# A nanobody against the strand edge of a succinyltransferase

An exposed β-strand poses a mixed chemical problem. Its backbone needs hydrogen-bond partners, its hydrophobic side chains need cover, and nearby acids are costly to bury without a countercharge. Such a site was the subject here, on 2,3,4,5-tetrahydropyridine-2,6-dicarboxylate N-succinyltransferase from an unclassified Acidobacteriota bacterium. All structures and binding effects described were computed, and none was measured.

The target, possibly a single domain of the enzyme: MHLSAGSQIGGVLEPVGALPVIVEDDVLIGGNCGLYEGTVLKQRAMIGAGTILTGSTPLYDLVRGEVYRMEGDAPLVIPSDVVVVPGSRAIAAGQGKQWDISIYTPVIKYRDSKTGLSIRLEELLR

The starting nanobody: QVQLVESGGGVVQPGRSLRLSCAASGSTSSIYSMGWYRQAPGKQRELVASIYIAYGSTNYADSVKGRFTISRDNSKNTMYLQMNSLKPEDTAVYYCYAKALVQVGDGWYRATRYWGQGTQVTVSS

Predicted complex (target, then binder):
Amino acid sequence: MHLSAGSQIGGVLEPVGALPVIVEDDVLIGGNCGLYEGTVLKQRAMIGAGTILTGSTPLYDLVRGEVYRMEGDAPLVIPSDVVVVPGSRAIAAGQGKQWDISIYTPVIKYRDSKTGLSIRLEELLR
Amino acid sequence: QVQLVESGGGVVQPGRSLRLSCAASGSTSSIYSMGWYRQAPGKQRELVASIYIAYGSTNYADSVKGRFTISRDNSKNTMYLQMNSLKPEDTAVYYCYAKALVQVGDGWYRATRYWGQGTQVTVSS
Repeated sequence: MHLSAGSQIGGVLEPVGALPVIVEDDVLIGGNCGLYEGTVLKQRAMIGAGTILTGSTPLYDLVRGEVYRMEGDAPLVIPSDVVVVPGSRAIAAGQGKQWDISIYTPVIKYRDSKTGLSIRLEELLR
Repeated sequence: QVQLVESGGGVVQPGRSLRLSCAASGSTSSIYSMGWYRQAPGKQRELVASIYIAYGSTNYADSVKGRFTISRDNSKNTMYLQMNSLKPEDTAVYYCYAKALVQVGDGWYRATRYWGQGTQVTVSS
């Protein structure tokens, strides 16, 4: 599925038995996002522009201090009411560590239910 | 804006079959999932079956697994629910739904659910 703002649902390489991309109600998706196999976006999650979500890339939760991954046949779950944006993580070993290289990873930056701060649709639509 | 029209409901005897249809029109290219809910009198609306368009993956309620099959005809923008071995407990109003990504601002899309009007299925002797 191709979205007009450069965002995409579904992958180019879809092996037999691949988990679908599941997008629940009221999820907001910004431009230039890639939503790929093995991800479940729970209701009202907000996906900031330029975010790539795959089952193979860990999701760092900066609010709770947790890291979420696809495990076995269980998909990577993006929780409800979170804001996900592009981020990066340092490579922890080998040549990447020696060169001080970081690699892309998505991060949870905000959780609306925790602060009583609702990101109003109007603020997002500017 | 997506419009959904169900058809194919009716009255049938236990053990028989029905095939429901759901025709989608309007902004159908943004639909990423379709499916069926049902609601029996005095009960909450429950998911029966769903399909995700990009992968063709399906999901079924336990109560209908092995008896119901959801499918889609891309050339007609129509989704079907084949209901075999019908039981009195399958009696309900069946609602087609679609999930679509709808543009709501500069580069933002919202996952939005649309409903059909419902079609009655009655299984009785």

Numbering runs sequentially along each chain and follows no antibody scheme. Residues belong to the nanobody unless assigned to the target.

In the starting model, CDR3 ran along the target's D26–G31 stretch, with backbone hydrogen bonds from G107, Y109 and A111. W108 covered target L28 and I47, L101 met target L3, I9 and I29, and R113 formed a salt bridge with target D25. From CDR1 and CDR2, Y32, Y52 and Y55 lay against target P20–V23.

Each design was made from the reference, the leading sequence at that point, and compared with it. Mutations were carried forward only when their design became the reference.

## CDR3 along the target strand

Y109H with R113F was predicted to be strongly damaging. No reliable binding pose emerged, so the new contacts are unknown. Y109 had touched target A5, and R113 had paired with target D25. Phenylalanine cannot balance that acid, a plausible cost, although the mutations were not separated.

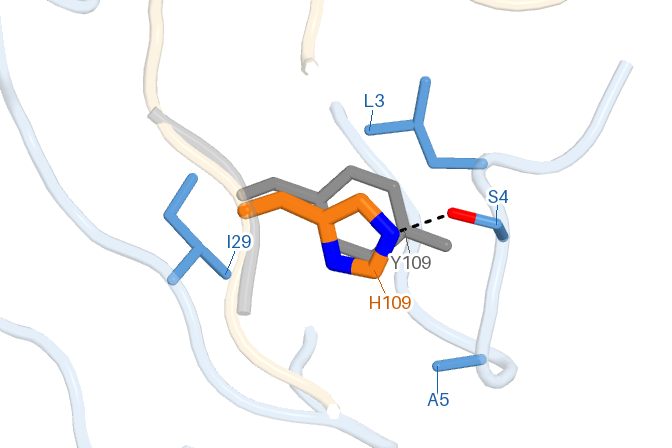
Y109H near target L3, S4, A5 and I29, with the old side chain in gray, the new one in orange and target residues in blue. These views use one predicted model apiece and draw its polar contacts as dashes; some don't hold up in repeat predictions, and the text doesn't count them.

The combination S30A, D106V and Y109N was computed to be neutral. Position 30 still grazed target M1, while position 106 lost a faint contact with target L125. N109 kept the backbone bond to target I29 and traded the A5 contact for a hydrogen bond to the target's S4 backbone, suggesting that a ring was dispensable here.

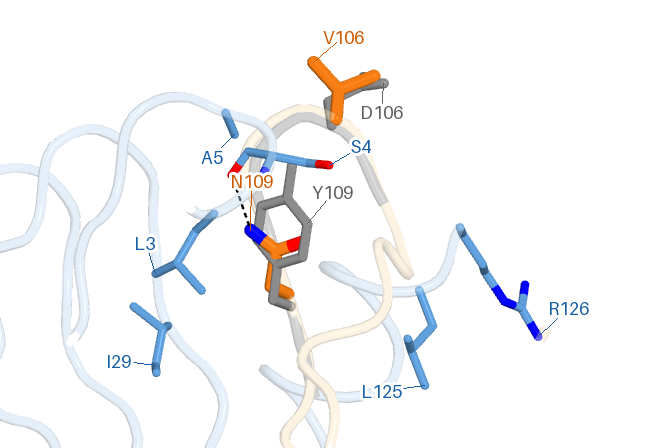
Y109N and D106V with target L3, S4, A5, I29, L125 and R126.

S30T and A111G together were computed to be highly unfavorable, yielding no trustworthy pose. S30 had been marginal, whereas A111 had bonded to the backbone of target D26 and V27 and nestled against V27. Glycine removes the methyl group and loosens the chain, which may have undermined that pairing.

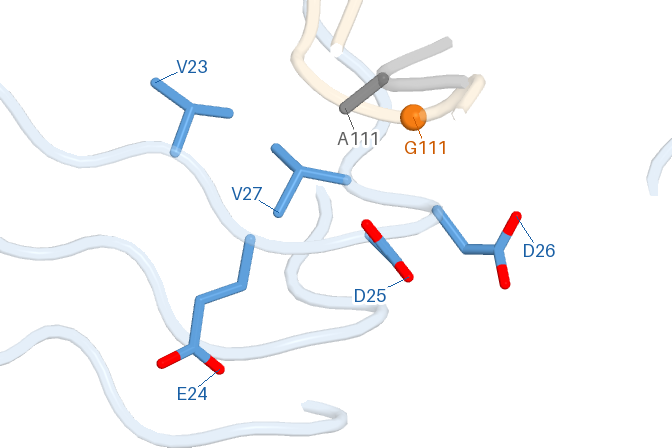
A111G, laid onto the reference pose, beside target V23–V27.

## The CDR3 tip and the hydrophobic face

G56D with G105L was predicted to be advantageous, and this design became the reference. Position 56 made no lasting target contact before or after. L105, however, reached the target's helical L121, which glycine had not. Added hydrophobic burial is a reasonable explanation, though Y109 also gained a bond to the target's S4 backbone and Y55 left target G10.

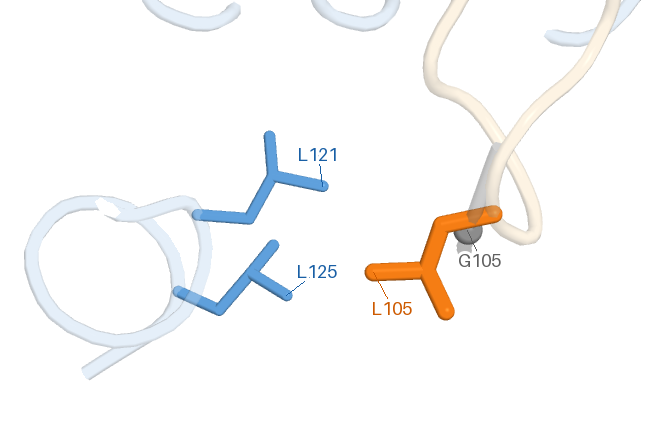
G105L with target L121 and L125.

Pairing S57M with A111R was predicted to be severely damaging. The complex could not be modelled with confidence. S57 had only brushed target P20, while A111 sat where the two backbones met, probably with little room for arginine despite the neighboring acids.

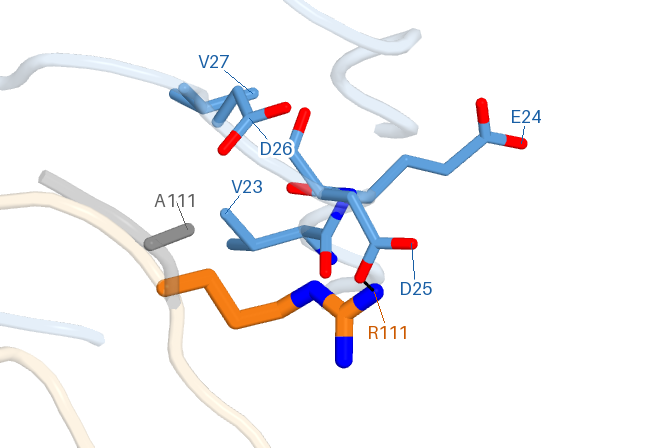
A111R beside target V23–V27.

L101F plus Y109L was computed to be favorable and supplied the next reference. L101 had touched target M1, L3 and I9, whereas F101 lay against L3, V23 and I29, where a broad nonpolar ring plausibly fitted well. L109 gave up tyrosine's hydrogen bonds to target S4 but still contacted L3 and S4 and kept the backbone bond to I29. Elsewhere, Y32 gained target I9 and L105 lost target L121.

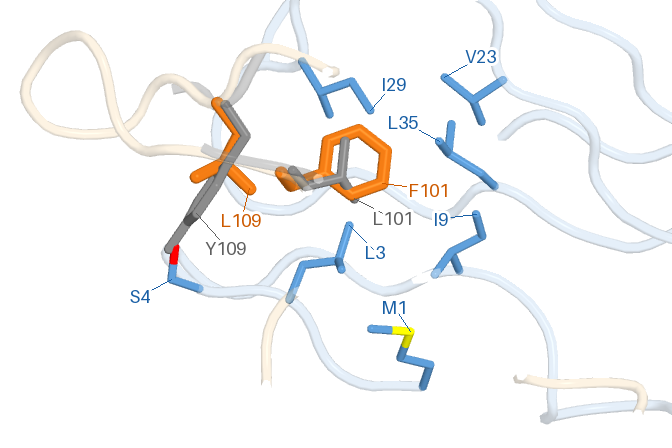
Y109L and L101F among target M1, L3, S4, I9, V23, I29 and L35.

## The acidic turn and its neighbors

Y32L combined with R113D was predicted to be damaging. L32 preserved contacts with target M1, I9 and V23 but lost the hydrogen bond to the V23 backbone. D113 replaced a salt bridge with a negative charge close to target D25. K99 paired with that acid instead, apparently without offsetting the cost.

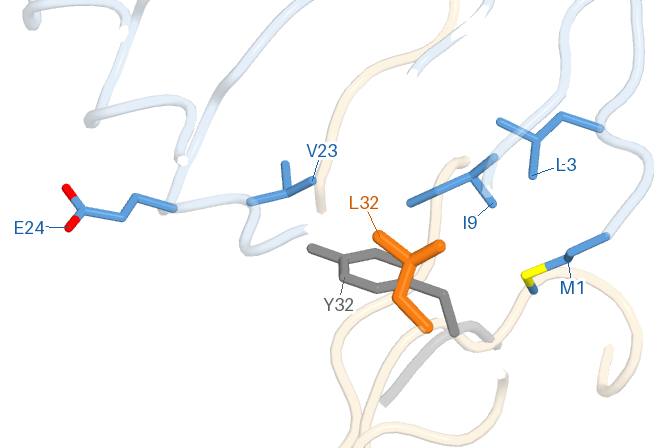
Y32L with target M1, L3, I9, V23 and E24.

The design carrying K99L and R110K was computed to be favorable and took over as the reference. K99 had only skimmed target V23 and D25, while L99 settled against D25. K110 retained arginine's contacts with target D26 and L28 and added a salt bridge to D26. Either mutation could have helped, as could a new bond from Y32 to the target's V21 backbone.

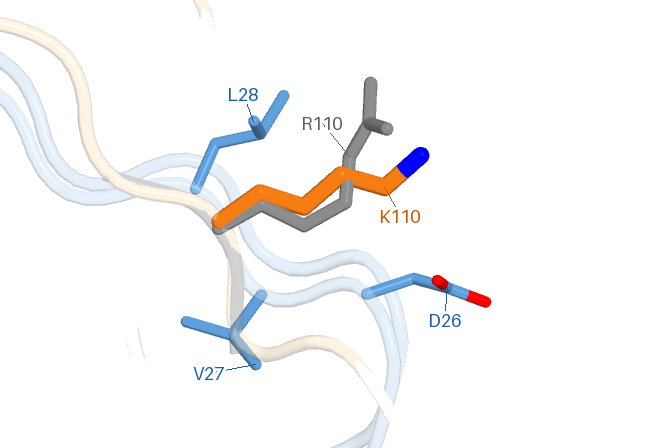
R110K beside target D26, V27 and L28.

## The aromatic cluster and the paired backbone

Y32G, S57D and F101V were jointly predicted to be very damaging, and no dependable pose was found. Y32 had covered target M1, I9 and V23, and F101 the adjoining L3, V23 and I29. Shrinking both probably left this hydrophobic surface poorly filled. S57 had made only slight contact with target P20.

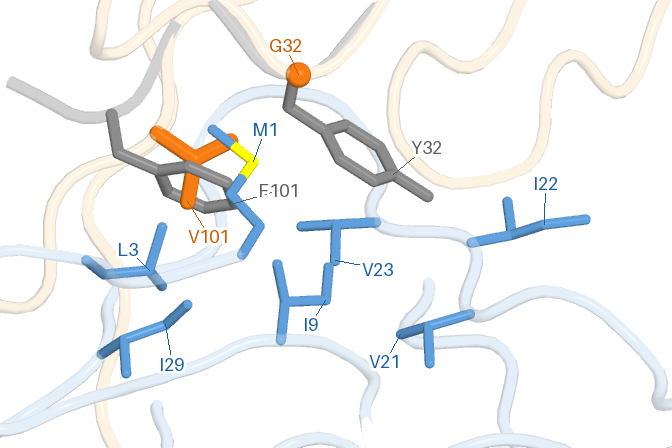
Y32G and F101V, laid onto the reference pose, with target M1, L3, I9, V21, I22, V23 and I29.

The set S29R, L109Y and A111V was computed to be strongly unfavorable. Position 29 stayed peripheral, and Y109 kept its backbone bond to target I29. V111, however, touched target V23 and lost the backbone bonds to D26 and V27. The pose shifted, pulling Y52 from target I22 and Y55 from target P20. Alongside the glycine and arginine designs, this suggested a close fit for alanine at 111.

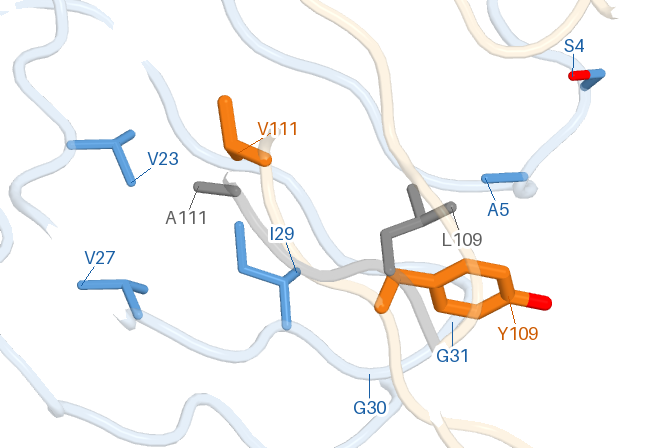
L109Y and A111V with target S4, A5, V23, V27, I29, G30 and G31.

For G107M with R113K, the predicted effect was heavily damaging. M107 maintained the backbone bond to target G31 and added contact with it. K113 kept the salt bridge to target D25 but lacked arginine's close packing, and Y32 lost its bond to the target's V21 backbone. These modest changes did not explain so large a decline.

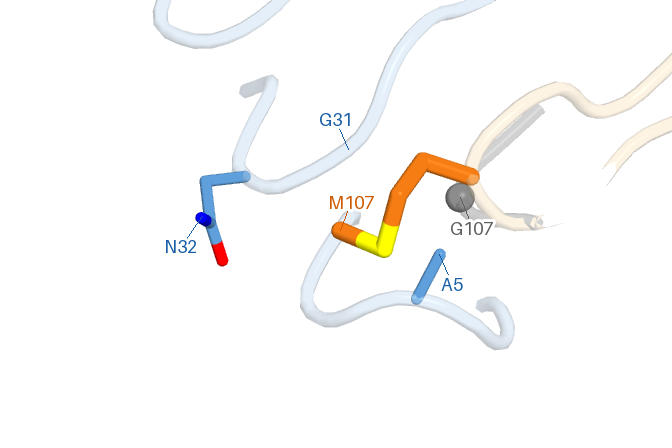
G107M near target A5, G31 and N32.

Y52F together with F101Q was computed to be very unfavorable. The modelling gave no credible pose. Y52, which had rested on target I22, lost only its hydroxyl. Glutamine at 101 would have put a polar amide among target L3, V23 and I29, making it the likelier cause.

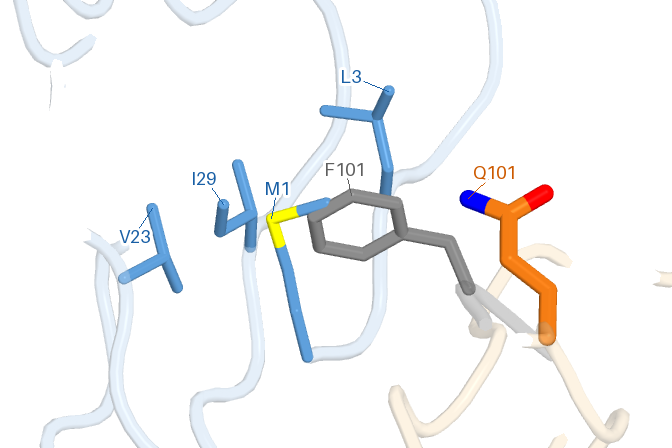
F101Q with target M1, L3, V23 and I29.

## The rim of the interface

G107T and L109V were predicted to be tolerated, leaving the reference unchanged. T107 added contact with target A5, and V109 touched target L3 and I29 where leucine had touched L3 and S4. Both held their backbone bonds, so glycine was evidently not required at 107.

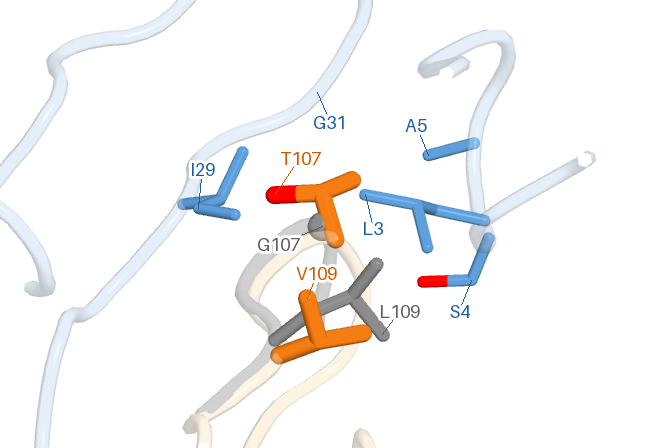
L109V and G107T with target L3, S4, A5, I29 and G31.

Y32L with Y55F was computed to make no appreciable difference. L32 lost its bonds to the target backbone but still covered M1, I9 and V23. F55 gave up hydrogen bonds to target V21 and E37 while extending its contacts to G10 and E14. Nonpolar coverage may have mattered more than these hydroxyls, which also pointed to R113D as the main liability in the earlier Y32L design.

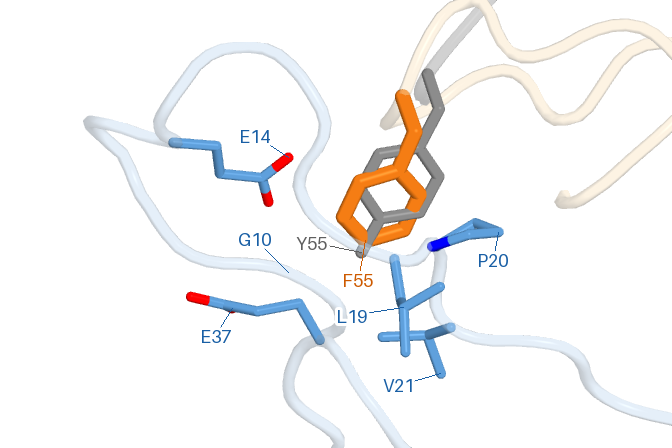
Y55F with target G10, E14, L19, P20, V21 and E37.

L105R plus L109Y was predicted to be tolerated, without displacing the reference. R105 touched target L125 as leucine had, presumably through its aliphatic stem. Y109 regained hydrogen bonds to target S4 with no net benefit. This made F101 the likelier source of the gain from L101F and Y109L, and further implicated A111V in the shifted design.

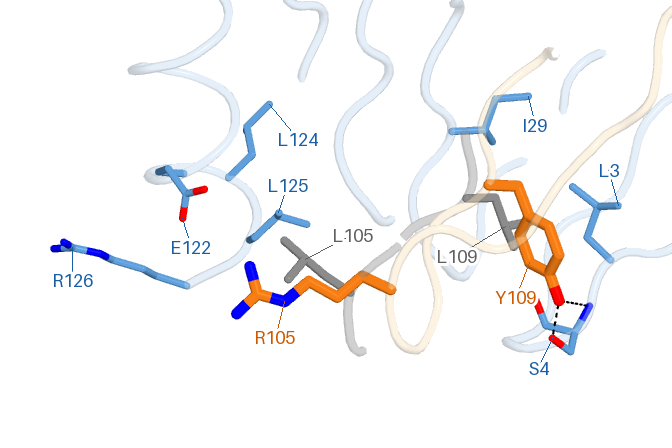
L105R and L109Y with target L3, S4, I29, E122, L124, L125 and R126.

The combination T28I, I53V and K110R was computed to be favorable and became the reference. Neither position 28 nor 53 made persistent target contact, before or after. R110 still lay against target D26 and L28 but lacked lysine's salt bridge. Nearby, L99 moved from target D25 to V23, Y52 moved from target I22 to P20, and Y32 gained contact with target V21. The contacts offered no clear cause, though the D26 salt bridge appeared dispensable.

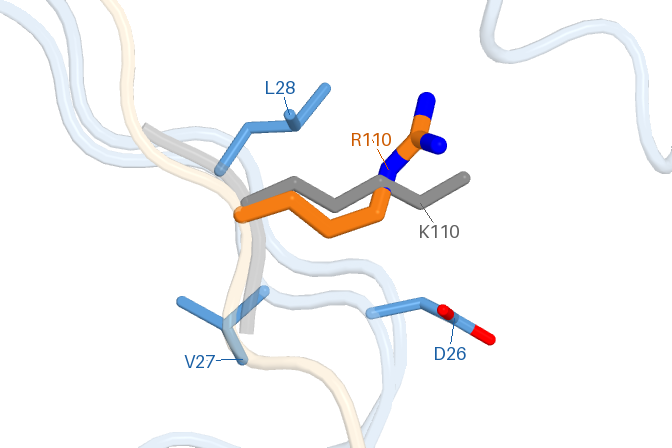
K110R beside target D26, V27 and L28.

## What the target asks of a binder

That last design was the best overall, with a confidently modelled interface and predicted binding far better than the start. It carried T28I, I53V, G56D, K99L, L101F, G105L and Y109L, with position 110 back at arginine.

The final nanobody: QVQLVESGGGVVQPGRSLRLSCAASGSISSIYSMGWYRQAPGKQRELVASIYVAYDSTNYADSVKGRFTISRDNSKNTMYLQMNSLKPEDTAVYYCYALAFVQVLDGWLRATRYWGQGTQVTVSS

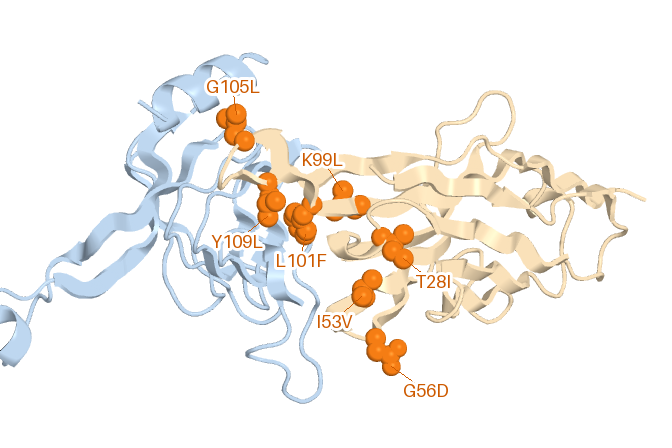
The final complex, with the target in pale blue, the binder in pale orange and side chains that differ from the start as orange spheres.

Because mutations came in groups, every single-position preference is an inference. The predictions favor a CDR3 whose backbone pairs with target G31, I29, V27 and D26 through positions 107, 109 and 111. They favor alanine at 111, arginine at 113 facing target D25, and phenylalanine at 101 over target L3, V23 and I29. W108, never varied, covered the patch around target L28 and I47, while positions 32 and 55 appeared to need sizeable side chains with nonpolar surface.

There was more latitude elsewhere. Leucine at 99 and 105 accompanied predicted gains, although 105 also accepted arginine. Position 109 accommodated tyrosine, asparagine, leucine or valine, and 110 either arginine or lysine.

The predictions argue against glycine or added bulk at 111, a small or polar residue at 101, and stripping the side chain from 32. They also discourage replacing R113: every design that did so fared worse, even the one that kept its positive charge.